Side-chain substitutions in a nanobody modelled against a DUF3813 protein

The target was a DUF3813 domain-containing protein from Bacillaceae.

Target sequence: MPYTNYTKEAVQAVQRAQKWVELAQSNPAGYSESQNHLVFAQEQVANAQQAIANASEEEKKELRQAADLLRLLKQTQQSISNS

Starting nanobody, numbered sequentially along the chain: QVQLQESGGGLVQAGGSLTLSCAVSGLTSRNYVVGWFRQAPGKEREFVAAIAVLVGTTYYTDSVKGRFTISRDNAKNTVFLQMNSLKPEDTAVYYCAASSSLLAAVSGRASDYKYWGQGTQVTVSS

All structures were computed, and every statement about binding rests on an assessment of those predicted interfaces rather than on measurement.

The first variant changed Y to F at position 59, in CDR2, and R to G at position 109, in CDR3. Y59 had grazed target L72, and R109 had grazed target Q65. The pair was predicted to be neutral, and the starting design remained the reference. F59 lay lightly against target D68, R71 and L72, while G109 made no steady contact. Neither the hydroxyl nor the long basic side chain appeared essential here.

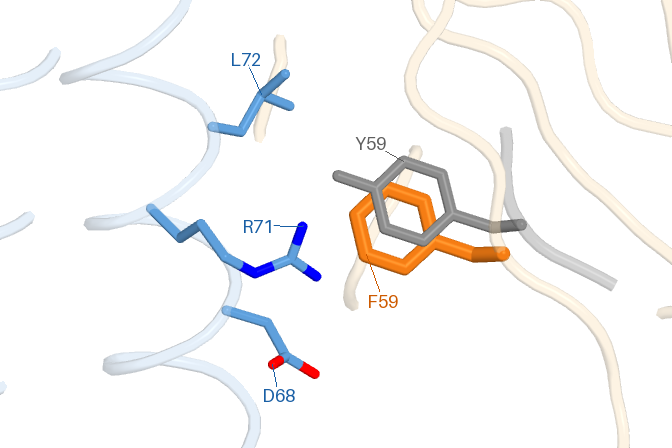
Y to F at position 59 near target D68, R71 and L72, with the old side chain gray, the new one orange and target residues blue. Throughout, dashed lines are the polar contacts of just the one model drawn; the text goes by what most predictions agree on, which may be fewer bonds.

The next variant changed L to Y at position 54, in CDR2, and R to S at position 109. L54 had only brushed target S79, as R109 had target Q65. Predicted binding was stronger, and this variant became the reference. Y54 rested against S79, S109 had no lasting contact, and nanobody N31 came to lie against target Q25. The larger ring may have reached a surface that leucine scarcely met, although the substitutions were not tested separately.

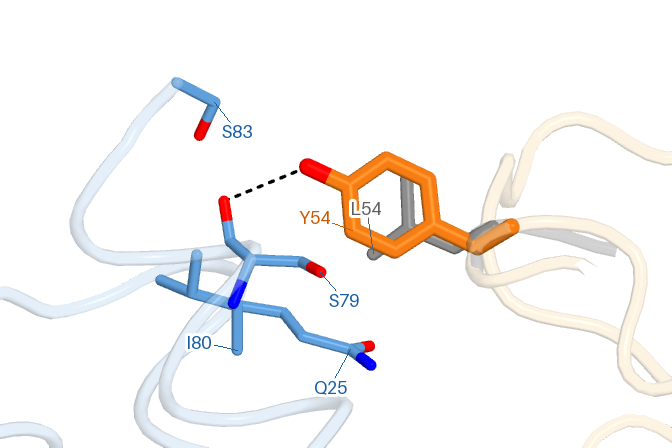
L to Y at position 54, with target Q25, S79, I80 and S83.

N to I at position 31, in CDR1, was then combined with L to F at position 103 and G to R at position 108, both in CDR3. N31 had contacted target Q25 and L103 target L69, while G108 had no steady partner. The combination was predicted to be beneficial and was carried forward. F103 spanned target Q65 and L69, whereas I31 and R108 made no steady contact. Nanobody Y32 now lay against target E22 and Q25 and hydrogen-bonded to the E22 backbone, though nanobody L102 lost contact with target T76. Broader coverage by the phenyl ring and the recruitment of Y32 were both plausible contributors.

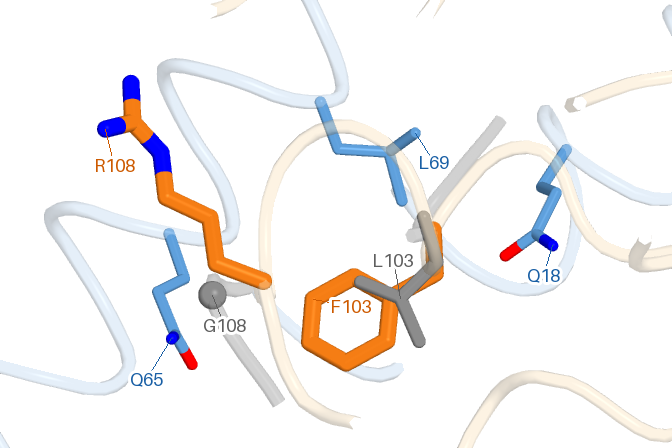
L to F at position 103 and G to R at position 108, with target Q18, Q65 and L69.

Another variant changed Y to F at position 32, V to Y at position 55 and Y to F at position 59. Y32 had held its contacts with target E22 and Q25, V55 in CDR2 had nestled against target Q75, T76 and S79, and Y59 had grazed target L72. This was expected to be a much weaker binder, and the reference stood. F32 touched E22 without the hydrogen bond, Y55 retained only Q75, and F59 still grazed L72. Removing the hydroxyl at 32, or putting a bulky ring where a compact valine had fitted, could have accounted for the loss.

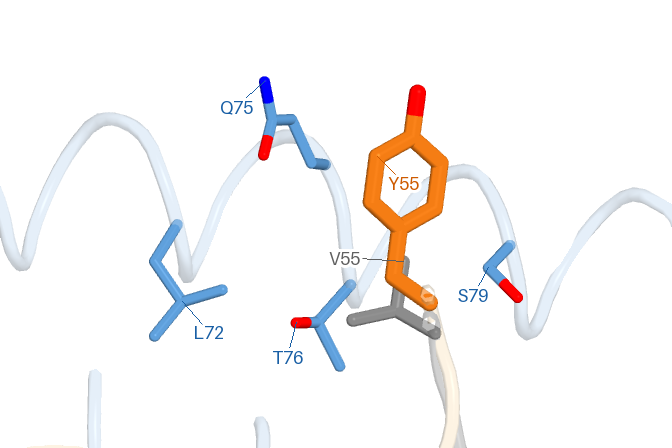
V to Y at position 55, with target L72, Q75, T76 and S79.

V to N at position 55 was next joined by S to T at position 100 and L to A at position 102, the latter two in CDR3. V55 had contacted target Q75, T76 and S79, and S100 had skimmed target E22. L102 had lain against target E22, L72 and L73, with its backbone hydrogen-bonded to E22. The set was predicted to be strongly deleterious and was not retained. The nanobody could not be placed with confidence, so no new contacts could be assigned. Shortening the leucine and making position 55 polar may both have removed needed hydrophobic surface.

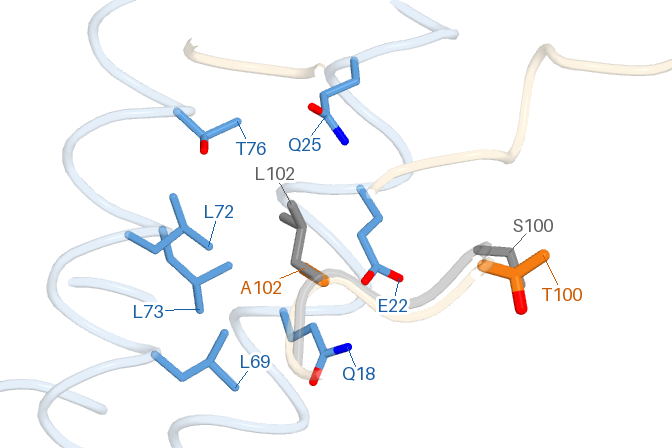
L to A at position 102 and S to T at position 100, overlaid on the reference pose, with target E22, L69, L72, L73 and T76.

Y to F at position 59 was also paired with S to I at position 107, in CDR3. The old residues had made only glancing contacts, Y59 with target L72 and S107 with target Q65. Predicted binding was far weaker, and the reference was kept. Again no reliable binding geometry emerged. F59 had been tolerated in the first variant, which cast suspicion on I107, but the background differed and the slight original contacts did not explain the result.

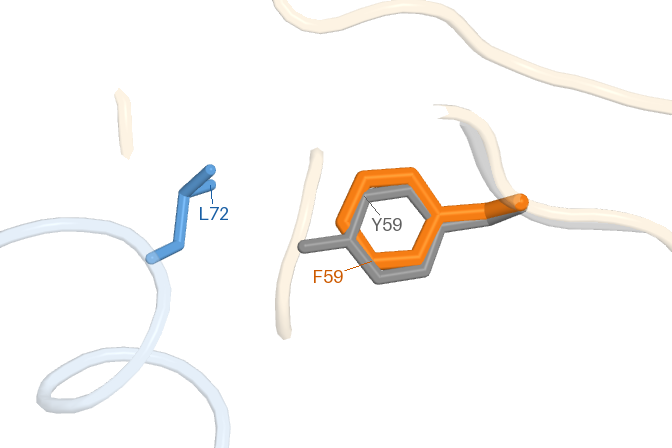
Y to F at position 59, overlaid on the reference pose, with target L72.

The following variant changed Y to N at position 32 and Y to F at position 54. Y32 had lain against target E22 and Q25 and bonded to the E22 backbone, while Y54 in this reference leaned on Q25. The variant was expected to be a stronger binder and became the reference. N32 hydrogen-bonded to Q25, and F54 only brushed that residue. Nanobody V55 lost its close contact with target Q75, as did nanobody T57 with target L72. An amide, able to donate and accept hydrogen bonds, may have suited glutamine better than a large ring did, even though some surface contact was given up.

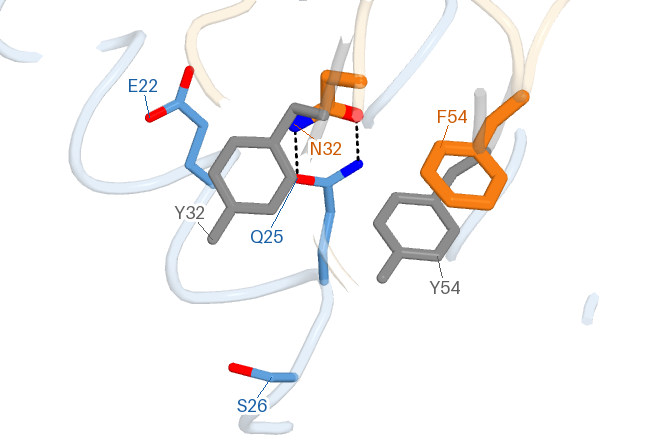
Y to N at position 32 and Y to F at position 54, with target E22, Q25 and S26.

R to S at position 30, in CDR1, was combined with L to I at position 102. R30 had grazed target S26. L102 now lay among target E22, L72, L73 and T76, keeping its backbone bond to E22. The pair was predicted to be deleterious and was set aside. S30 made no steady contact, I102 kept the same partners as leucine, and nanobody V55 regained target Q75. These contacts gave no clear explanation. Isoleucine branches closer to the backbone and may have fitted less comfortably, or the arginine may have mattered more than its light touch suggested.

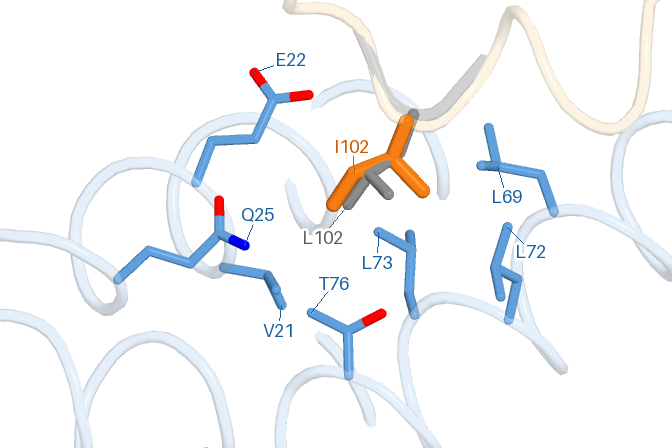
L to I at position 102, with target E22, L69, L72, L73 and T76.

L to I at position 102 was then paired with N to Y at position 32. N32 had supplied the hydrogen bond to target Q25, and L102 had contacted target E22, L72, L73 and T76. Predicted binding fell sharply, leaving the reference unchanged. Y32 recovered its contacts with E22 and Q25 and its bond to the E22 backbone, while I102 no longer reached T76. The drop exceeded that of the preceding variant, which also carried I102, suggesting that asparagine was preferable to tyrosine at 32.

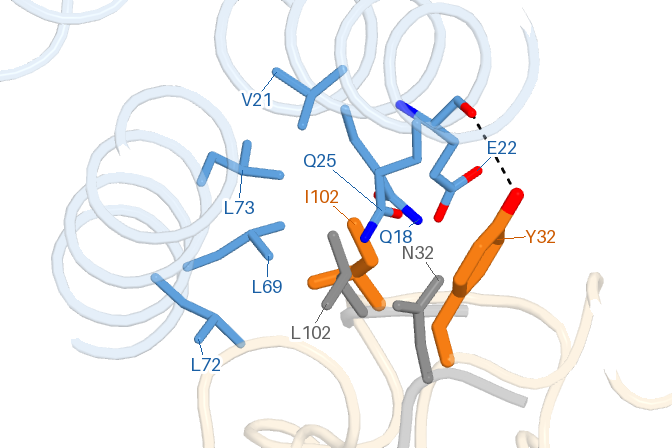
L to I at position 102 and N to Y at position 32, with target E22, Q25, L72 and L73.

A related variant combined N to Y at position 32, L to I at position 102 and F to L at position 103. N32 and L102 had the contacts just described, and F103 had rested on target L69. It too was expected to be a much weaker binder and was not kept. Y32 touched target E22, Q25 and T76 and hydrogen-bonded to both Q25 and the E22 backbone. I102 kept the partners of leucine, L103 still met L69, and nanobody V55 regained target Q75. The contacts did not explain the loss, and showed that a busier interface need not bring stronger predicted binding.

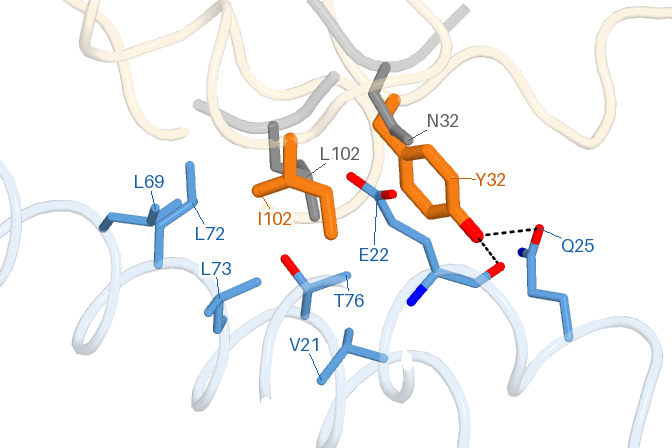
L to I at position 102 and N to Y at position 32, with target E22, Q25, L72, L73 and T76.

The next variant changed S to R at position 101 and L to R at position 102. S101 had hydrogen-bonded to target Q18, and L102 had occupied the patch around target L72 and L73. The substitutions were predicted to be highly deleterious, and the reference stood. The model gave no dependable placement. Although target E22 offered a nearby negative charge, long cationic side chains were probably ill suited to a site that had held a small hydroxyl group and a nonpolar leucine.

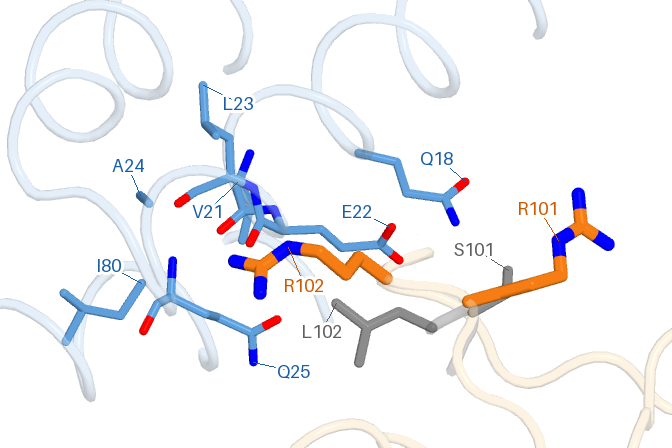
L to R at position 102 and S to R at position 101, overlaid on the reference pose, with target Q18, V21, E22 and Q25.

R to P at position 30 was tested with S to D at position 101. R30 had brushed target S26, and S101 had bonded to target Q18. Predicted binding was weaker, and neither substitution was retained. D101 preserved the hydrogen bond but brought its negative charge close to target E22. P30 had no steady contact, and nanobody L102 lost target L73. Repulsion between the carboxylates was a likely cost, though the proline could also have disturbed CDR1.

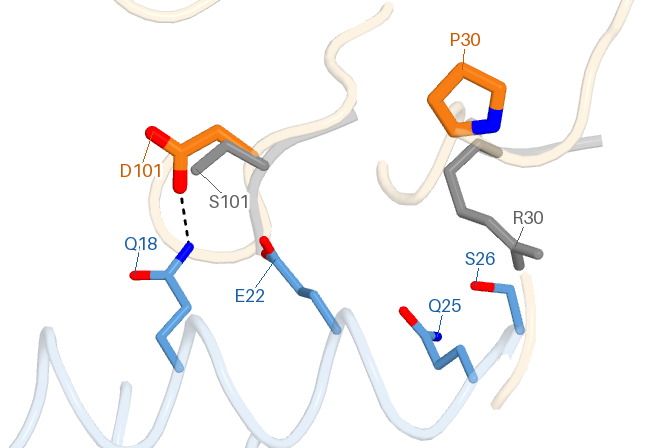
S to D at position 101 and R to P at position 30, with target Q18, E22, Q25 and S26.

The same positions were varied with R to S at position 30 and S to Q at position 101, again replacing the partners of target S26 and Q18. This variant was expected to be a weaker binder and was dropped. S30 made no lasting contact, and Q101 only skimmed target Q18 and E22, while the backbone of nanobody F103 took up a hydrogen bond to Q18. Glutamine may have been too long to reproduce the serine geometry. However, every variant lacking R30 had lost ground, so its removal remained an alternative explanation.

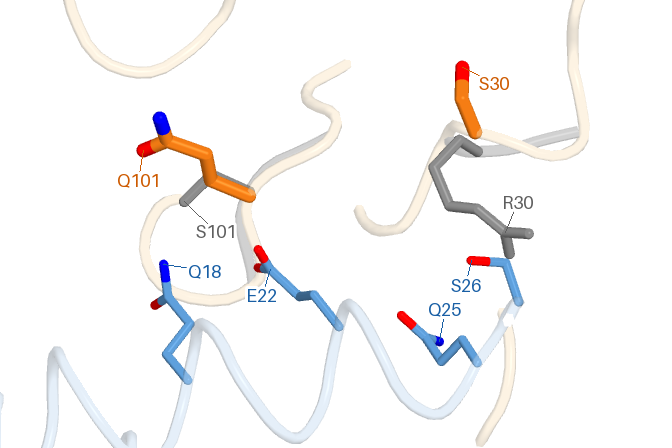
S to Q at position 101 and R to S at position 30, with target Q18, E22, Q25 and S26.

T to I at position 57, in CDR2, was combined with F to I at position 103 and A to V at position 105. T57 had hydrogen-bonded to target Q75, F103 had rested on target L69, and A105 had grazed target L72. Predicted binding was much weaker, and the reference was kept. I57 touched L72 and Q75 without the hydrogen bond, I103 still met L69, and V105 pressed against L72, which nanobody A52 no longer contacted. Added bulk around L72 may have displaced A52, compounding the loss of a polar bond and an aromatic ring.

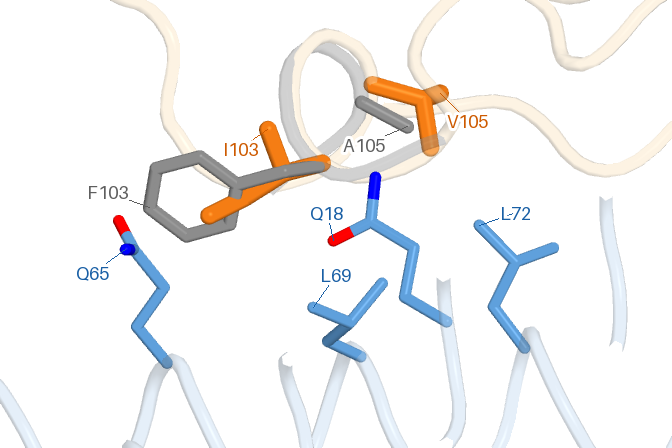
F to I at position 103 and A to V at position 105, with target Q18, Q65, L69 and L72.

Another variant changed L to R at position 102 and A to W at position 105. L102 had contacted target E22, L72, L73 and T76, and A105 had just reached L72. The pair was predicted to be strongly deleterious and was discarded. As with the earlier R102 variant, no trustworthy arrangement of the complex was found. A charge in the hydrophobic patch probably fitted poorly, and tryptophan may have needed more room than the alanine site offered.

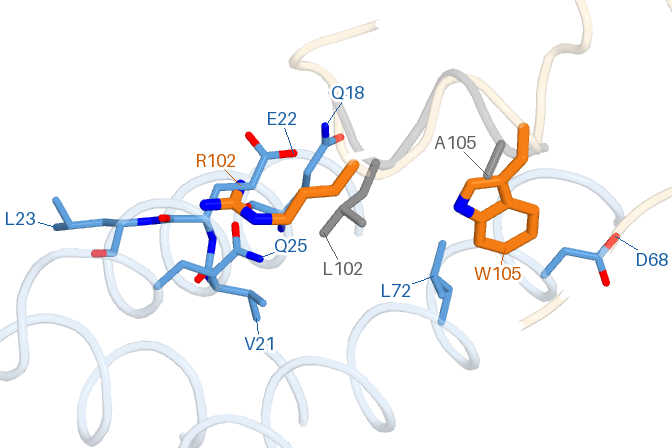
L to R at position 102 and A to W at position 105, overlaid on the reference pose, with target V21, E22, D68 and L72.

V to H at position 55 was paired with F to V at position 103. In this reference V55 had lightly touched target L72, Q75, T76 and S79, and F103 had lain on target L69. The variant was expected to be a far weaker binder, and the reference stood. H55 contacted Q75 and T76 and hydrogen-bonded to T76, V103 still met L69, and nanobody A52 again lost L72. The new bond apparently failed to offset a shift in CDR2, the smaller side chain at 103, or both.

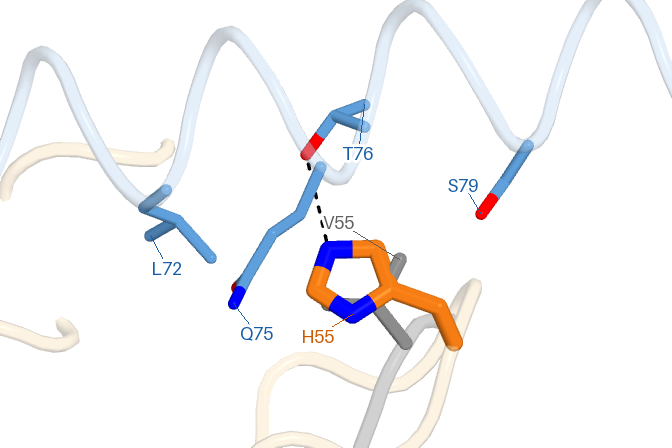
V to H at position 55, with target L72, Q75, T76 and S79.

F to Y at position 54 was combined with S to G at position 100. F54 had brushed target Q25, and S100 had brushed target E22. The pair was predicted to be neutral, and the reference was retained. Y54 and G100 kept the same faint contacts. The hydroxyl at 54 thus seemed to matter little, which pointed to N32 as the likelier source of the earlier gain from N32 and F54 together.

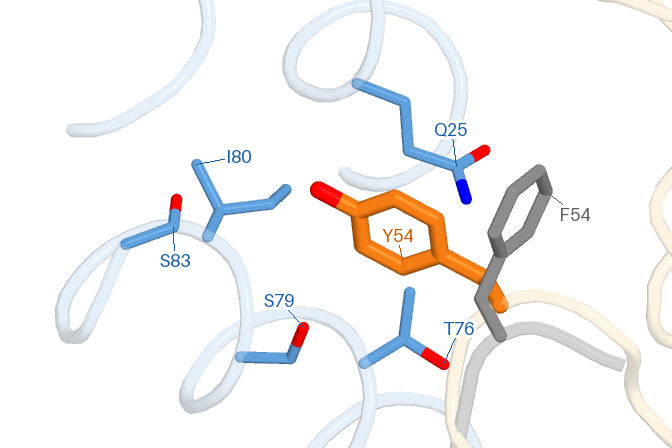
F to Y at position 54, with target Q25, T76, S79, I80 and S83.

The best design overall was therefore the reference established by Y to N at position 32 and Y to F at position 54. It differed from the start in carrying I31, N32, F54, F103, R108 and S109. Its interface was modelled with confidence, and its predicted binding was far stronger than that of the starting nanobody.

Final sequence: QVQLQESGGGLVQAGGSLTLSCAVSGLTSRINVVGWFRQAPGKEREFVAAIAVFVGTTYYTDSVKGRFTISRDNAKNTVFLQMNSLKPEDTAVYYCAASSSLFAAVSRSASDYKYWGQGTQVTVSS

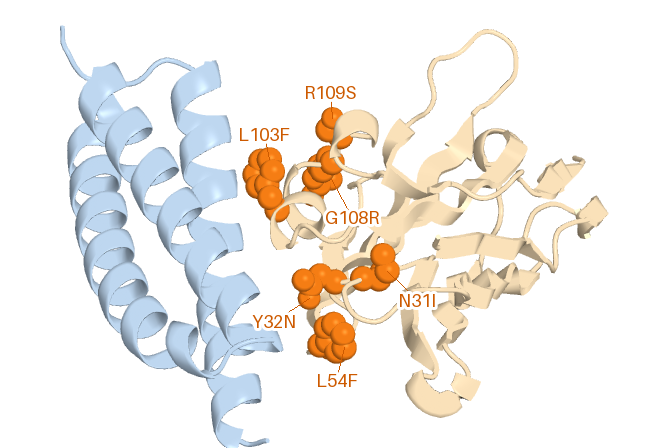
The final complex, with the target pale blue, the nanobody pale orange and the side chains that differ from the start shown as orange spheres.

On this helical target surface, the predictions favored a closely fitted hydrophobic center bordered by small, neutral hydrogen-bonding groups. At the center, nanobody L102 lay against target E22, L72, L73 and T76, with its backbone bonded to E22. Nanobody F103 covered target L69, V106 met target Q65, D68 and L69, and A52 met target L72. Around them, nanobody N32, T57 and S101 hydrogen-bonded to target Q25, Q75 and Q18, respectively. Either F or Y appeared acceptable at nanobody position 54.

Because substitutions always came in groups, the cautions for individual nanobody positions remained inferences. The predictions disfavored variants with A, I or R at 102, a smaller aliphatic residue in place of F103, or a longer or charged residue at 101, particularly given the acidic target E22 nearby. They also went against variants that restored Y at 32, removed R30 or the hydroxyl of T57, put a polar or bulky residue in place of V55, or enlarged A105 or S107. Preserving the shape of the leucine-centered patch and its polar border was favored over simply adding contact.